Interviewer: A glutamate lies amid the exposed strands of our target, a PaaI family thioesterase from Pseudomonadota, with charged and hydrophobic side chains around it.

The target reads: MSSLEKPKTYFGLEIPYLDFLQLEPVLCADNRAITRIKIRDELRNSRGHIHGGAIMSILDFTLSAAGRASDPLGIGMATIDMHTTCLEPAITDLTVEARCIRRGSSIAFCEGEVLDTAGNIIAKATAAFKVLRIKPSA

The starting nanobody reads: EVQLVESGGGVVQPGRSLRLSCAASGFDLRYYYMHWVRQAPGKGLEWIGNINPFGDTVYNPSLKSLVTISRDDSTNTLYLQMNSLRAEDTAIYYCARRPSILSSELYWGKGTLVTVSS

In silico complex, binder last:
Amino acid sequence: MSSLEKPKTYFGLEIPYLDFLQLEPVLCADNRAITRIKIRDELRNSRGHIHGGAIMSILDFTLSAAGRASDPLGIGMATIDMHTTCLEPAITDLTVEARCIRRGSSIAFCEGEVLDTAGNIIAKATAAFKVLRIKPSA
Amino acid sequence: EVQLVESGGGVVQPGRSLRLSCAASGFDLRYYYMHWVRQAPGKGLEWIGNINPFGDTVYNPSLKSLVTISRDDSTNTLYLQMNSLRAEDTAIYYCARRPSILSSELYWGKGTLVTVSS
Repeated sequence: MSSLEKPKTYFGLEIPYLDFLQLEPVLCADNRAITRIKIRDELRNSRGHIHGGAIMSILDFTLSAAGRASDPLGIGMATIDMHTTCLEPAITDLTVEARCIRRGSSIAFCEGEVLDTAGNIIAKATAAFKVLRIKPSA
Repeated sequence: EVQLVESGGGVVQPGRSLRLSCAASGFDLRYYYMHWVRQAPGKGLEWIGNINPFGDTVYNPSLKSLVTISRDDSTNTLYLQMNSLRAEDTAIYYCARRPSILSSELYWGKGTLVTVSS
């Protein structure tokens, strides 16, 4: 039978891909967002480090969350582009910190960093998102 | 205004334990990497360890068995527990909020002096 627990949400959204990553959300407010993943075997590449694709995935979500932090359920974000630089091997649990630099009516610009447990920068990203408005039903 | 105020220092005998406090105001410390550092007389700064927004801690390997960092989110206070104090632990102890993408500024307090002597 299906689970009896409430669905896990990510700042109010149900996202099955993040259930697979086991992302942990902690902040989405004031044009900022913070998340974490714990290192585990399913995330590792052939060298035992967290896979670059997992790093890009948590950056994409966390930057977009920062972009919609003023109205997380009324604003959607569709990724236009994201530029990611991986700087160090990812060998611990990772924290992602992001902020929205600017949000206009159509486009939002965000940036973020991935930190290891000691606070060393593992990766950086910048991204542009299409701003989507979600209308309430009348 | 962001402020960090260390307290709990003083003169203690070798072998004793001491807990230092760092009261934060002007920001919610639970959303930042918070650090403890110390400076012994005539020496440079020595990093003790940090705690991140999820409660994960990392310590200087040379101090790992002697220190514990914790925080109380309800009082916005960071702590440093030090055990088995020795004369070489005499130092000014500082807490710090490091620069990050969320804030570009380094903040640290004025420090609290710990003197370990018989």

Designer: Nobody has measured binding; every structure and effect here is a model's prediction. Numbering is sequential along each chain, with no antibody scheme. Each step modifies the best binder so far, the reference.

Interviewer: Binder Tyr33 hydrogen-bonds to target Thr95 and Asp116, Asn50 to Thr117, and Ser100 to that glutamate, Glu97; Asn52 grazes Thr95. Does p.Tyr33Val/p.Asn50Tyr/p.Asn52Thr/p.Ser100Arg show enhanced affinity?

Designer: No, predicted affinity is greatly diminished, with no reliable pose. Replacing several hydrogen-bonding residues together may be too costly.

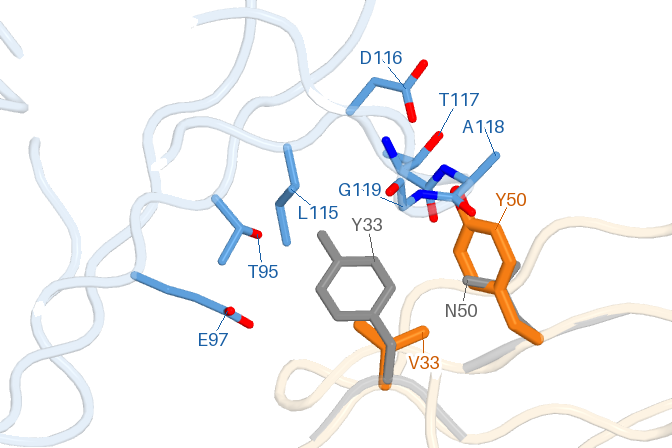
p.Tyr33Val/p.Asn50Tyr is overlaid on the reference pose near target Thr95 and Thr117, with old side chains gray, new ones orange and target residues blue. Only one of the repeated predictions is pictured each time, with dashes for its possible hydrogen bonds; a bond that most other predictions lack is treated as absent in the text.

Interviewer: My budget only covers improvements. Does p.Tyr33Phe/p.Arg98Lys/p.Ser100Glu/p.Ile101Val qualify? Binder Arg98 skims target Ala118 and Gly119, while Ile101 rests against Glu97, Arg99, Glu111 and Glu113.

Designer: It qualifies; predicted binding goes up, making this the reference. Lys98 forms salt bridges with target Glu97 and Glu113, and the smaller Val101 also reaches target Ala98 and Gly112. Phe33 loses the tyrosine's hydrogen bonds but keeps most of its packing, while Glu100 hardly engages. Charge pairing and closer fit probably help, though no substitution is isolated.

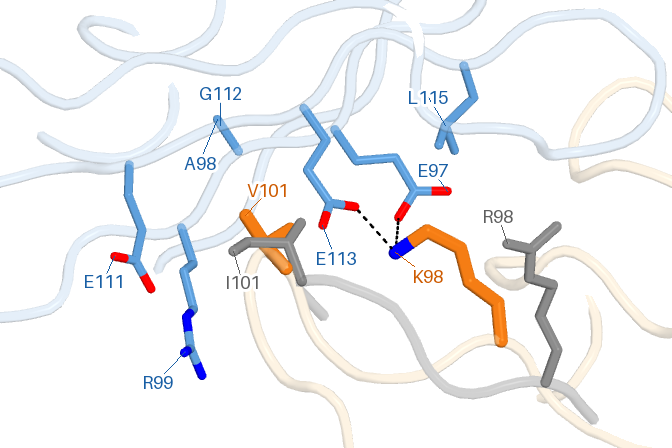
p.Ile101Val/p.Arg98Lys is shown beside target Glu97, Arg99 and Glu113.

Interviewer: Binder Val101 hydrogen-bonds through its backbone to target Arg99. Leu102 does likewise with Glu113, also touching Glu111 and Lys124. Is binding better or worse after p.Val101Ile/p.Leu102Ile?

Designer: Far worse, the model suggests, and the pose becomes uncertain. This stretch of CDR3 seems sensitive to side-chain size and branching.

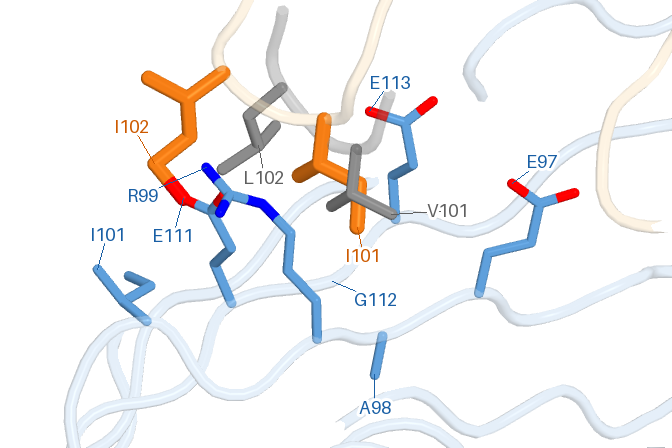
p.Val101Ile/p.Leu102Ile is shown beside target Arg99, Glu111 and Glu113.

Interviewer: Binder Tyr31 contacts target Leu27 and Arg32; Pro53 brushes Ile34 and Glu97. Does p.Tyr31Met/p.Pro53Tyr enhance affinity?

Designer: No, computed affinity is sharply diminished. Without a dependable pose, I can only suspect lost aromatic packing at 31 or crowding at 53.

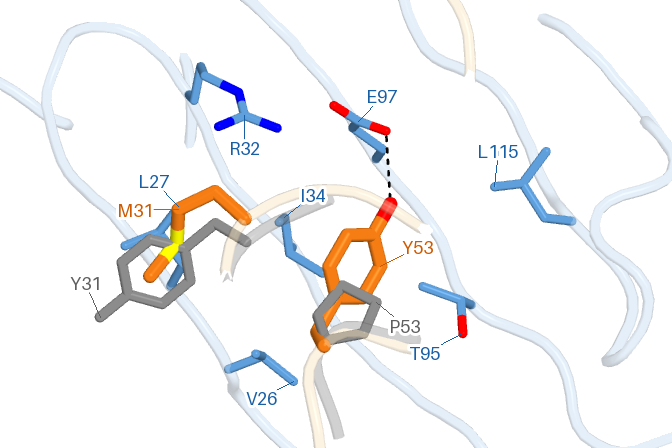
p.Tyr31Met/p.Pro53Tyr appears near target Leu27, Arg32 and Ile34.

Interviewer: Binder Phe33 covers target Thr95, Leu115 and Gly119, while Val101 sits across the strands. Does p.Phe33Tyr/p.Val101Ile earn a place in my budget?

Designer: It doesn't; predicted binding goes down. Tyr33 recovers its hydrogen bonds, but binder Ile101 lacks the backbone bond to target Arg99. Close seating of CDR3 may matter more than the hydroxyl.

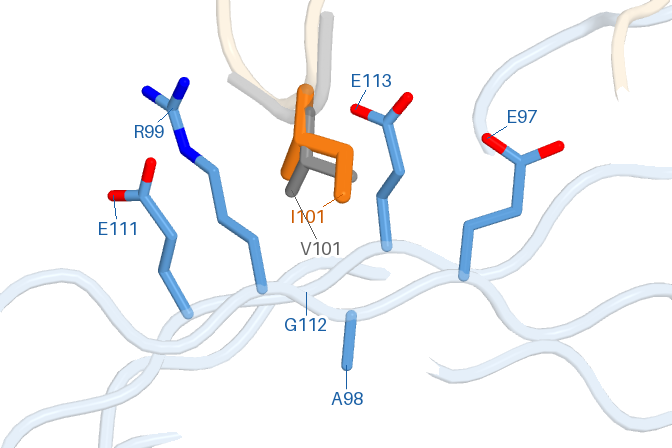
p.Val101Ile appears against target Glu97, Arg99 and Glu113.

Interviewer: Better or worse after p.Tyr32Phe/p.Phe33Asn/p.Glu100Asp/p.Leu102Trp? Binder Tyr32 leans on target Arg32, which Glu100 only grazes; Phe33 meets Leu115, and Leu102 meets Lys124.

Designer: Much worse in the prediction, with no settled placement. Asparagine may cover the hydrophobic patch poorly, and tryptophan may be too bulky.

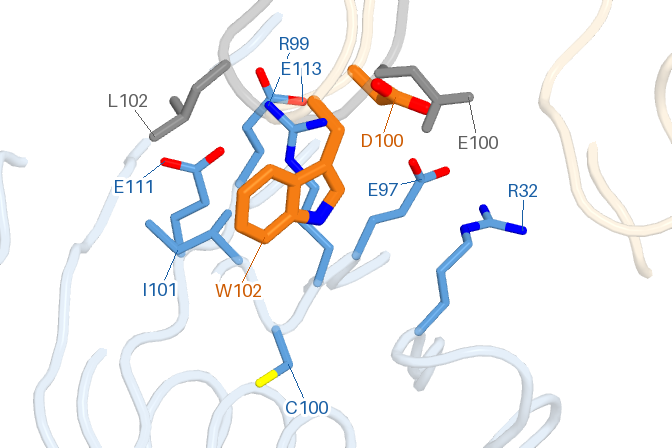
p.Leu102Trp/p.Glu100Asp is overlaid on the reference pose near target Arg32, Arg99 and Glu111.

Interviewer: Binder Leu29, Ser104 and Leu106 lack steady target contacts, and Glu100 is peripheral. Does p.Leu29Ile/p.Glu100Asp/p.Ser104Thr/p.Leu106Phe enhance affinity?

Designer: No, modelled affinity falls steeply, and no trustworthy pose emerges. The contacts don't explain it.

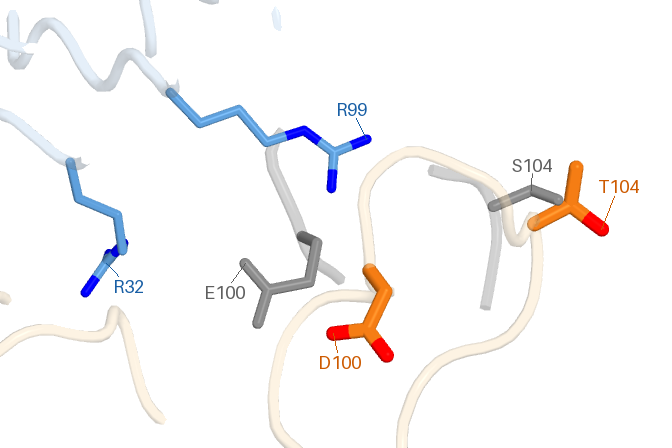
p.Glu100Asp/p.Ser104Thr is overlaid on the reference pose near target Arg32 and Arg99.

Interviewer: Binder Phe54 nestles among target Val26, Ile34, Thr35, Arg36 and Thr95; Val101 adjoins Arg99. Is p.Phe54Gln/p.Val101Arg worth funding?

Designer: It isn't; expected binding drops heavily, leaving the pose unclear. Glutamine probably sacrifices hydrophobic packing, and arginine may not fit where valine does.

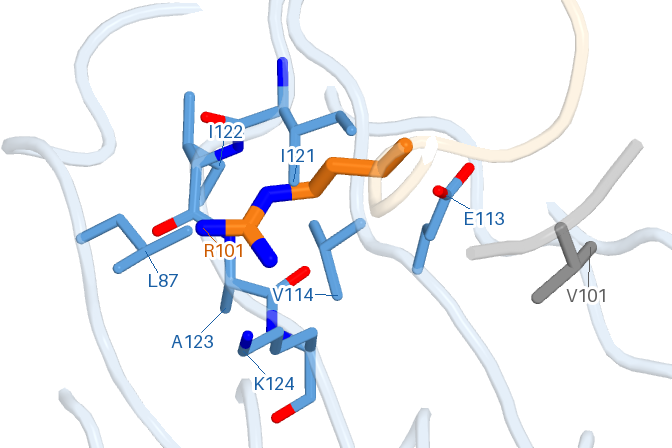
p.Val101Arg is overlaid on the reference pose near target Glu113 and Lys124.

Interviewer: With binder Phe33 on target Leu115 and Val101 against Ala98 and Gly112, would p.Phe33Trp/p.Val101Ala bind better or worse?

Designer: Far worse, apparently, and the model cannot place it confidently. Tryptophan could overfill one spot while alanine underfills the other.

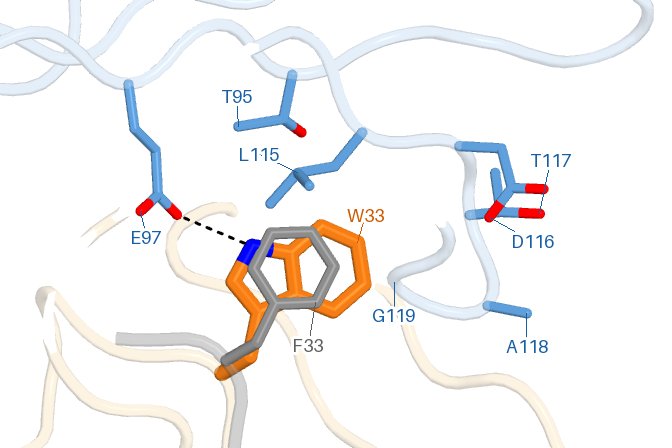
p.Phe33Trp is shown near target Thr95, Leu115 and Gly119.

Interviewer: Binder Tyr32 lies against target Arg32. Does p.Tyr32Trp enhance affinity over the reference?

Designer: No, predicted affinity is comparable, so tyrosine stays. Tryptophan touches the same arginine, suggesting either ring serves.

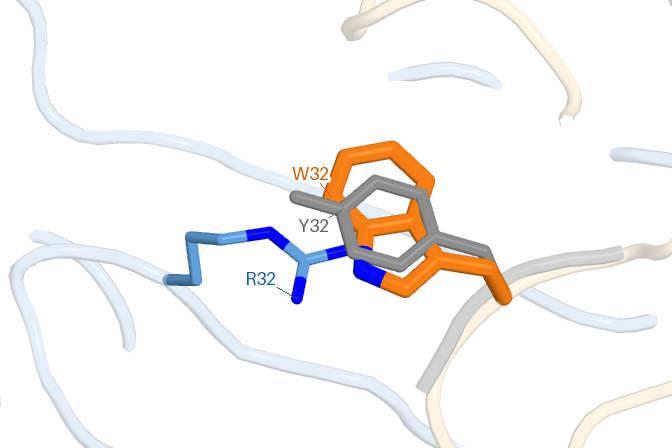
p.Tyr32Trp appears beside target Arg32.

Interviewer: Does p.Tyr31Phe/p.Tyr32Glu/p.Lys98His/p.Val101Lys qualify for my budget? The tyrosines contact target Leu27 and Arg32; binder Lys98 and Val101 both meet Glu97 and Glu113.

Designer: It doesn't; computed binding plunges, without a credible pose. Histidine, shorter and mostly neutral, probably forfeits the salt bridges, and lysine may be too long for 101.

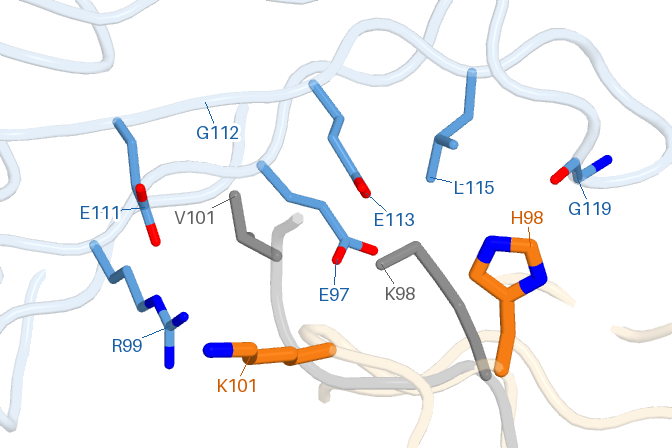
p.Val101Lys/p.Lys98His is overlaid on the reference pose near target Glu97, Glu111 and Glu113.

Interviewer: Binder Leu106 has no lasting target contact. Better or worse after p.Leu106Phe alone?

Designer: Better, by prediction, and it becomes the reference. Phe106 has no steady contact either, so the interface doesn't explain the gain; perhaps it supports CDR3. The earlier loss involving this substitution likely arises from its companions or the combination.

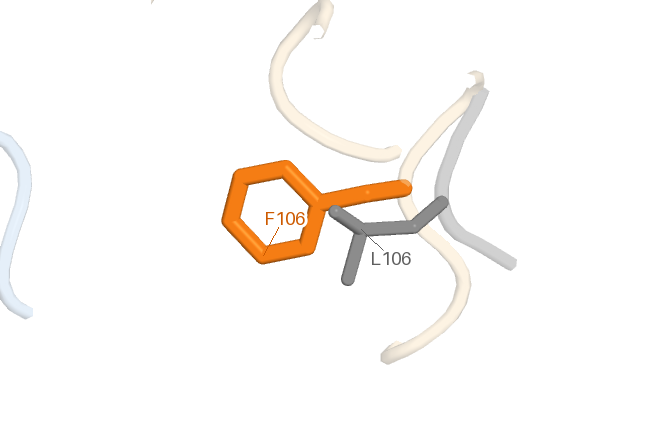
p.Leu106Phe is shown with no target residue close enough to draw.

Interviewer: Binder Asn52 just reaches target Thr95. Does p.Asn52Thr enhance affinity?

Designer: No, modelled affinity is comparable, and asparagine stays. Threonine meets target Thr117, but binder Tyr31 loses its backbone bond to target Arg32, and binder Asp56 nears the like-charged target Asp93. These effects may cancel.

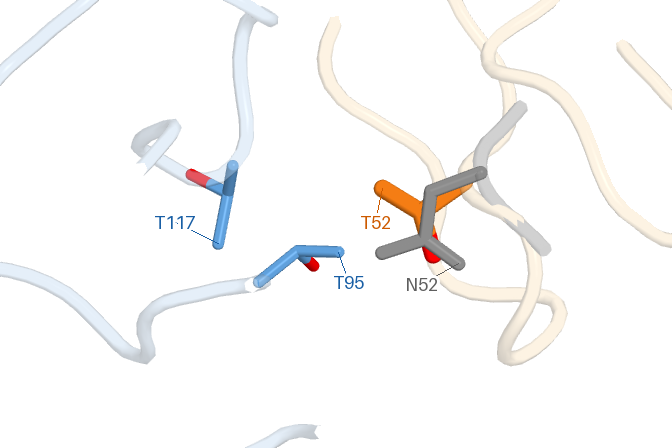
p.Asn52Thr appears beside target Thr95 and Thr117.

Interviewer: Binder Phe33 still covers target Leu115, and Val101 touches Gly112. Does p.Phe33His/p.Val101Tyr make the budget?

Designer: It doesn't; predicted binding goes far down, with no convincing pose. Histidine may be too polar for its patch, or tyrosine too large for valine's seat.

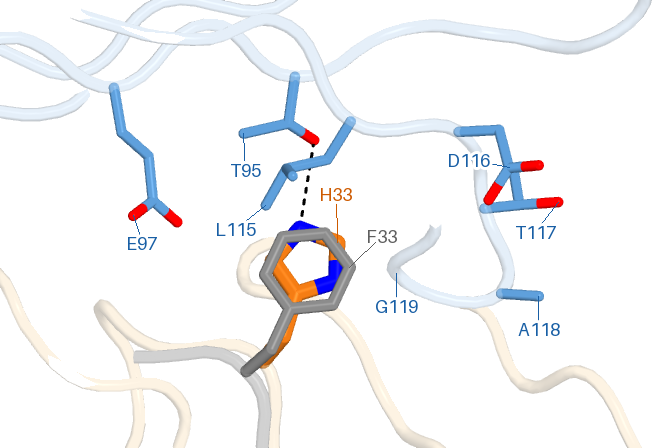
p.Phe33His is shown near target Thr95, Leu115 and Gly119.

Interviewer: Binder Tyr32 contacts target Arg32, and Phe54 contacts Val26 and Arg36, among others. Better or worse after p.Tyr32Asp/p.Phe54Tyr?

Designer: Much worse, the model indicates, with placement unresolved. An acid may be no substitute for a ring against arginine, or the added hydroxyl at 54 may fit badly.

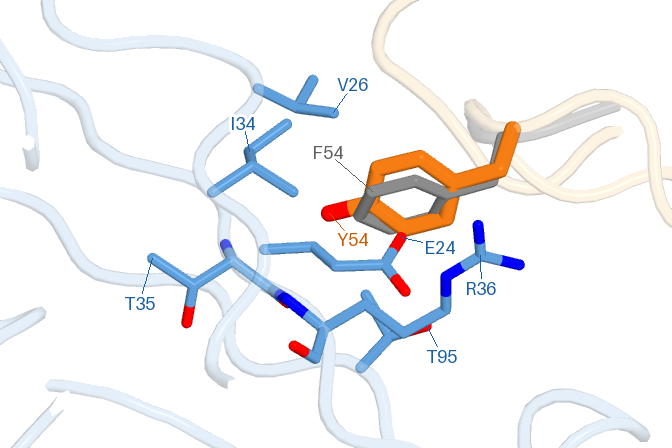
p.Phe54Tyr is overlaid on the reference pose near target Val26, Ile34 and Arg36.

Interviewer: Does p.Tyr31Pro/p.Asn52Val/p.Pro53Asn/p.Val101Lys enhance affinity? Binder Tyr31 meets target Leu27 and Val101 meets Arg99, while Asn52 and Pro53 make only glancing contact.

Designer: No, expected affinity is severely diminished, and the pose is doubtful. Adding and removing prolines could reshape CDR1 and CDR2, and lysine at 101 is again suspect.

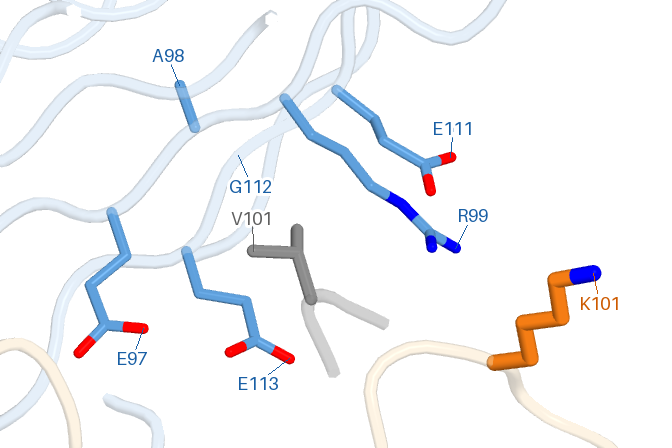
p.Val101Lys is overlaid on the reference pose near target Glu97, Arg99 and Glu113.

Interviewer: Binder Pro53 skims target Ile34 and Glu97; Leu102 lies along Glu111, Glu113 and Lys124. Does p.Pro53Leu/p.Leu102Met qualify?

Designer: It qualifies; predicted binding rises, and both are kept. Leu53 settles against target Ile34, while Met102 retains the leucine's contacts and backbone bond. Binder Phe54 gives up target Ile34, Thr35 and Thr95, and Asp56 approaches target Asp93. Better hydrophobic cover at 53 or methionine's flexibility could explain the gain, but I can't separate them.

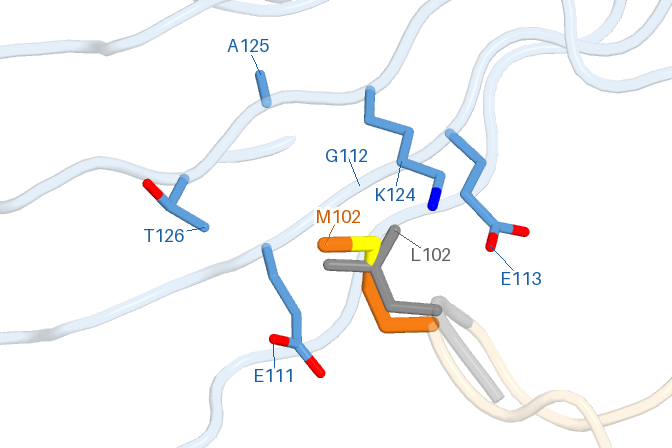
p.Leu102Met appears beside target Glu111, Glu113 and Lys124.

Interviewer: Which design is best overall?

Designer: The one carrying p.Tyr33Phe/p.Pro53Leu/p.Arg98Lys/p.Ser100Glu/p.Ile101Val/p.Leu102Met/p.Leu106Phe. It is predicted to bind far better than the start, with moderate confidence in its interface.

Its sequence reads: EVQLVESGGGVVQPGRSLRLSCAASGFDLRYYFMHWVRQAPGKGLEWIGNINLFGDTVYNPSLKSLVTISRDDSTNTLYLQMNSLRAEDTAIYYCARKPEVMSSEFYWGKGTLVTVSS

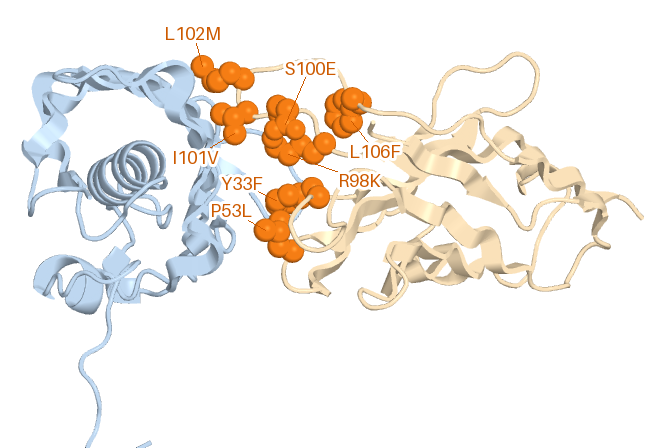
The whole final complex shows the target pale blue, the binder pale orange and the changed side chains as orange spheres.

Interviewer: What does this target want from a binder?

Designer: The predictions favor a closely seated CDR3: lysine at 98 pairing with target Glu97 and Glu113, compact valine at 101, and methionine or leucine at 102, with backbone bonds to target Arg99 and Glu113. Phenylalanine at 106 seems to help indirectly.

Elsewhere they favor aromatic rings at binder 31, 32 and 54, phenylalanine at 33 over target Leu115, and leucine at 53 against target Ile34. Binder Asn50 keeps hydrogen bonds to the target's Thr117 loop, and Asp56 a salt bridge to target Arg36.

They disfavor variants with larger or charged residues at 101, or with polar replacements for those rings, although these warnings all come from combined substitutions.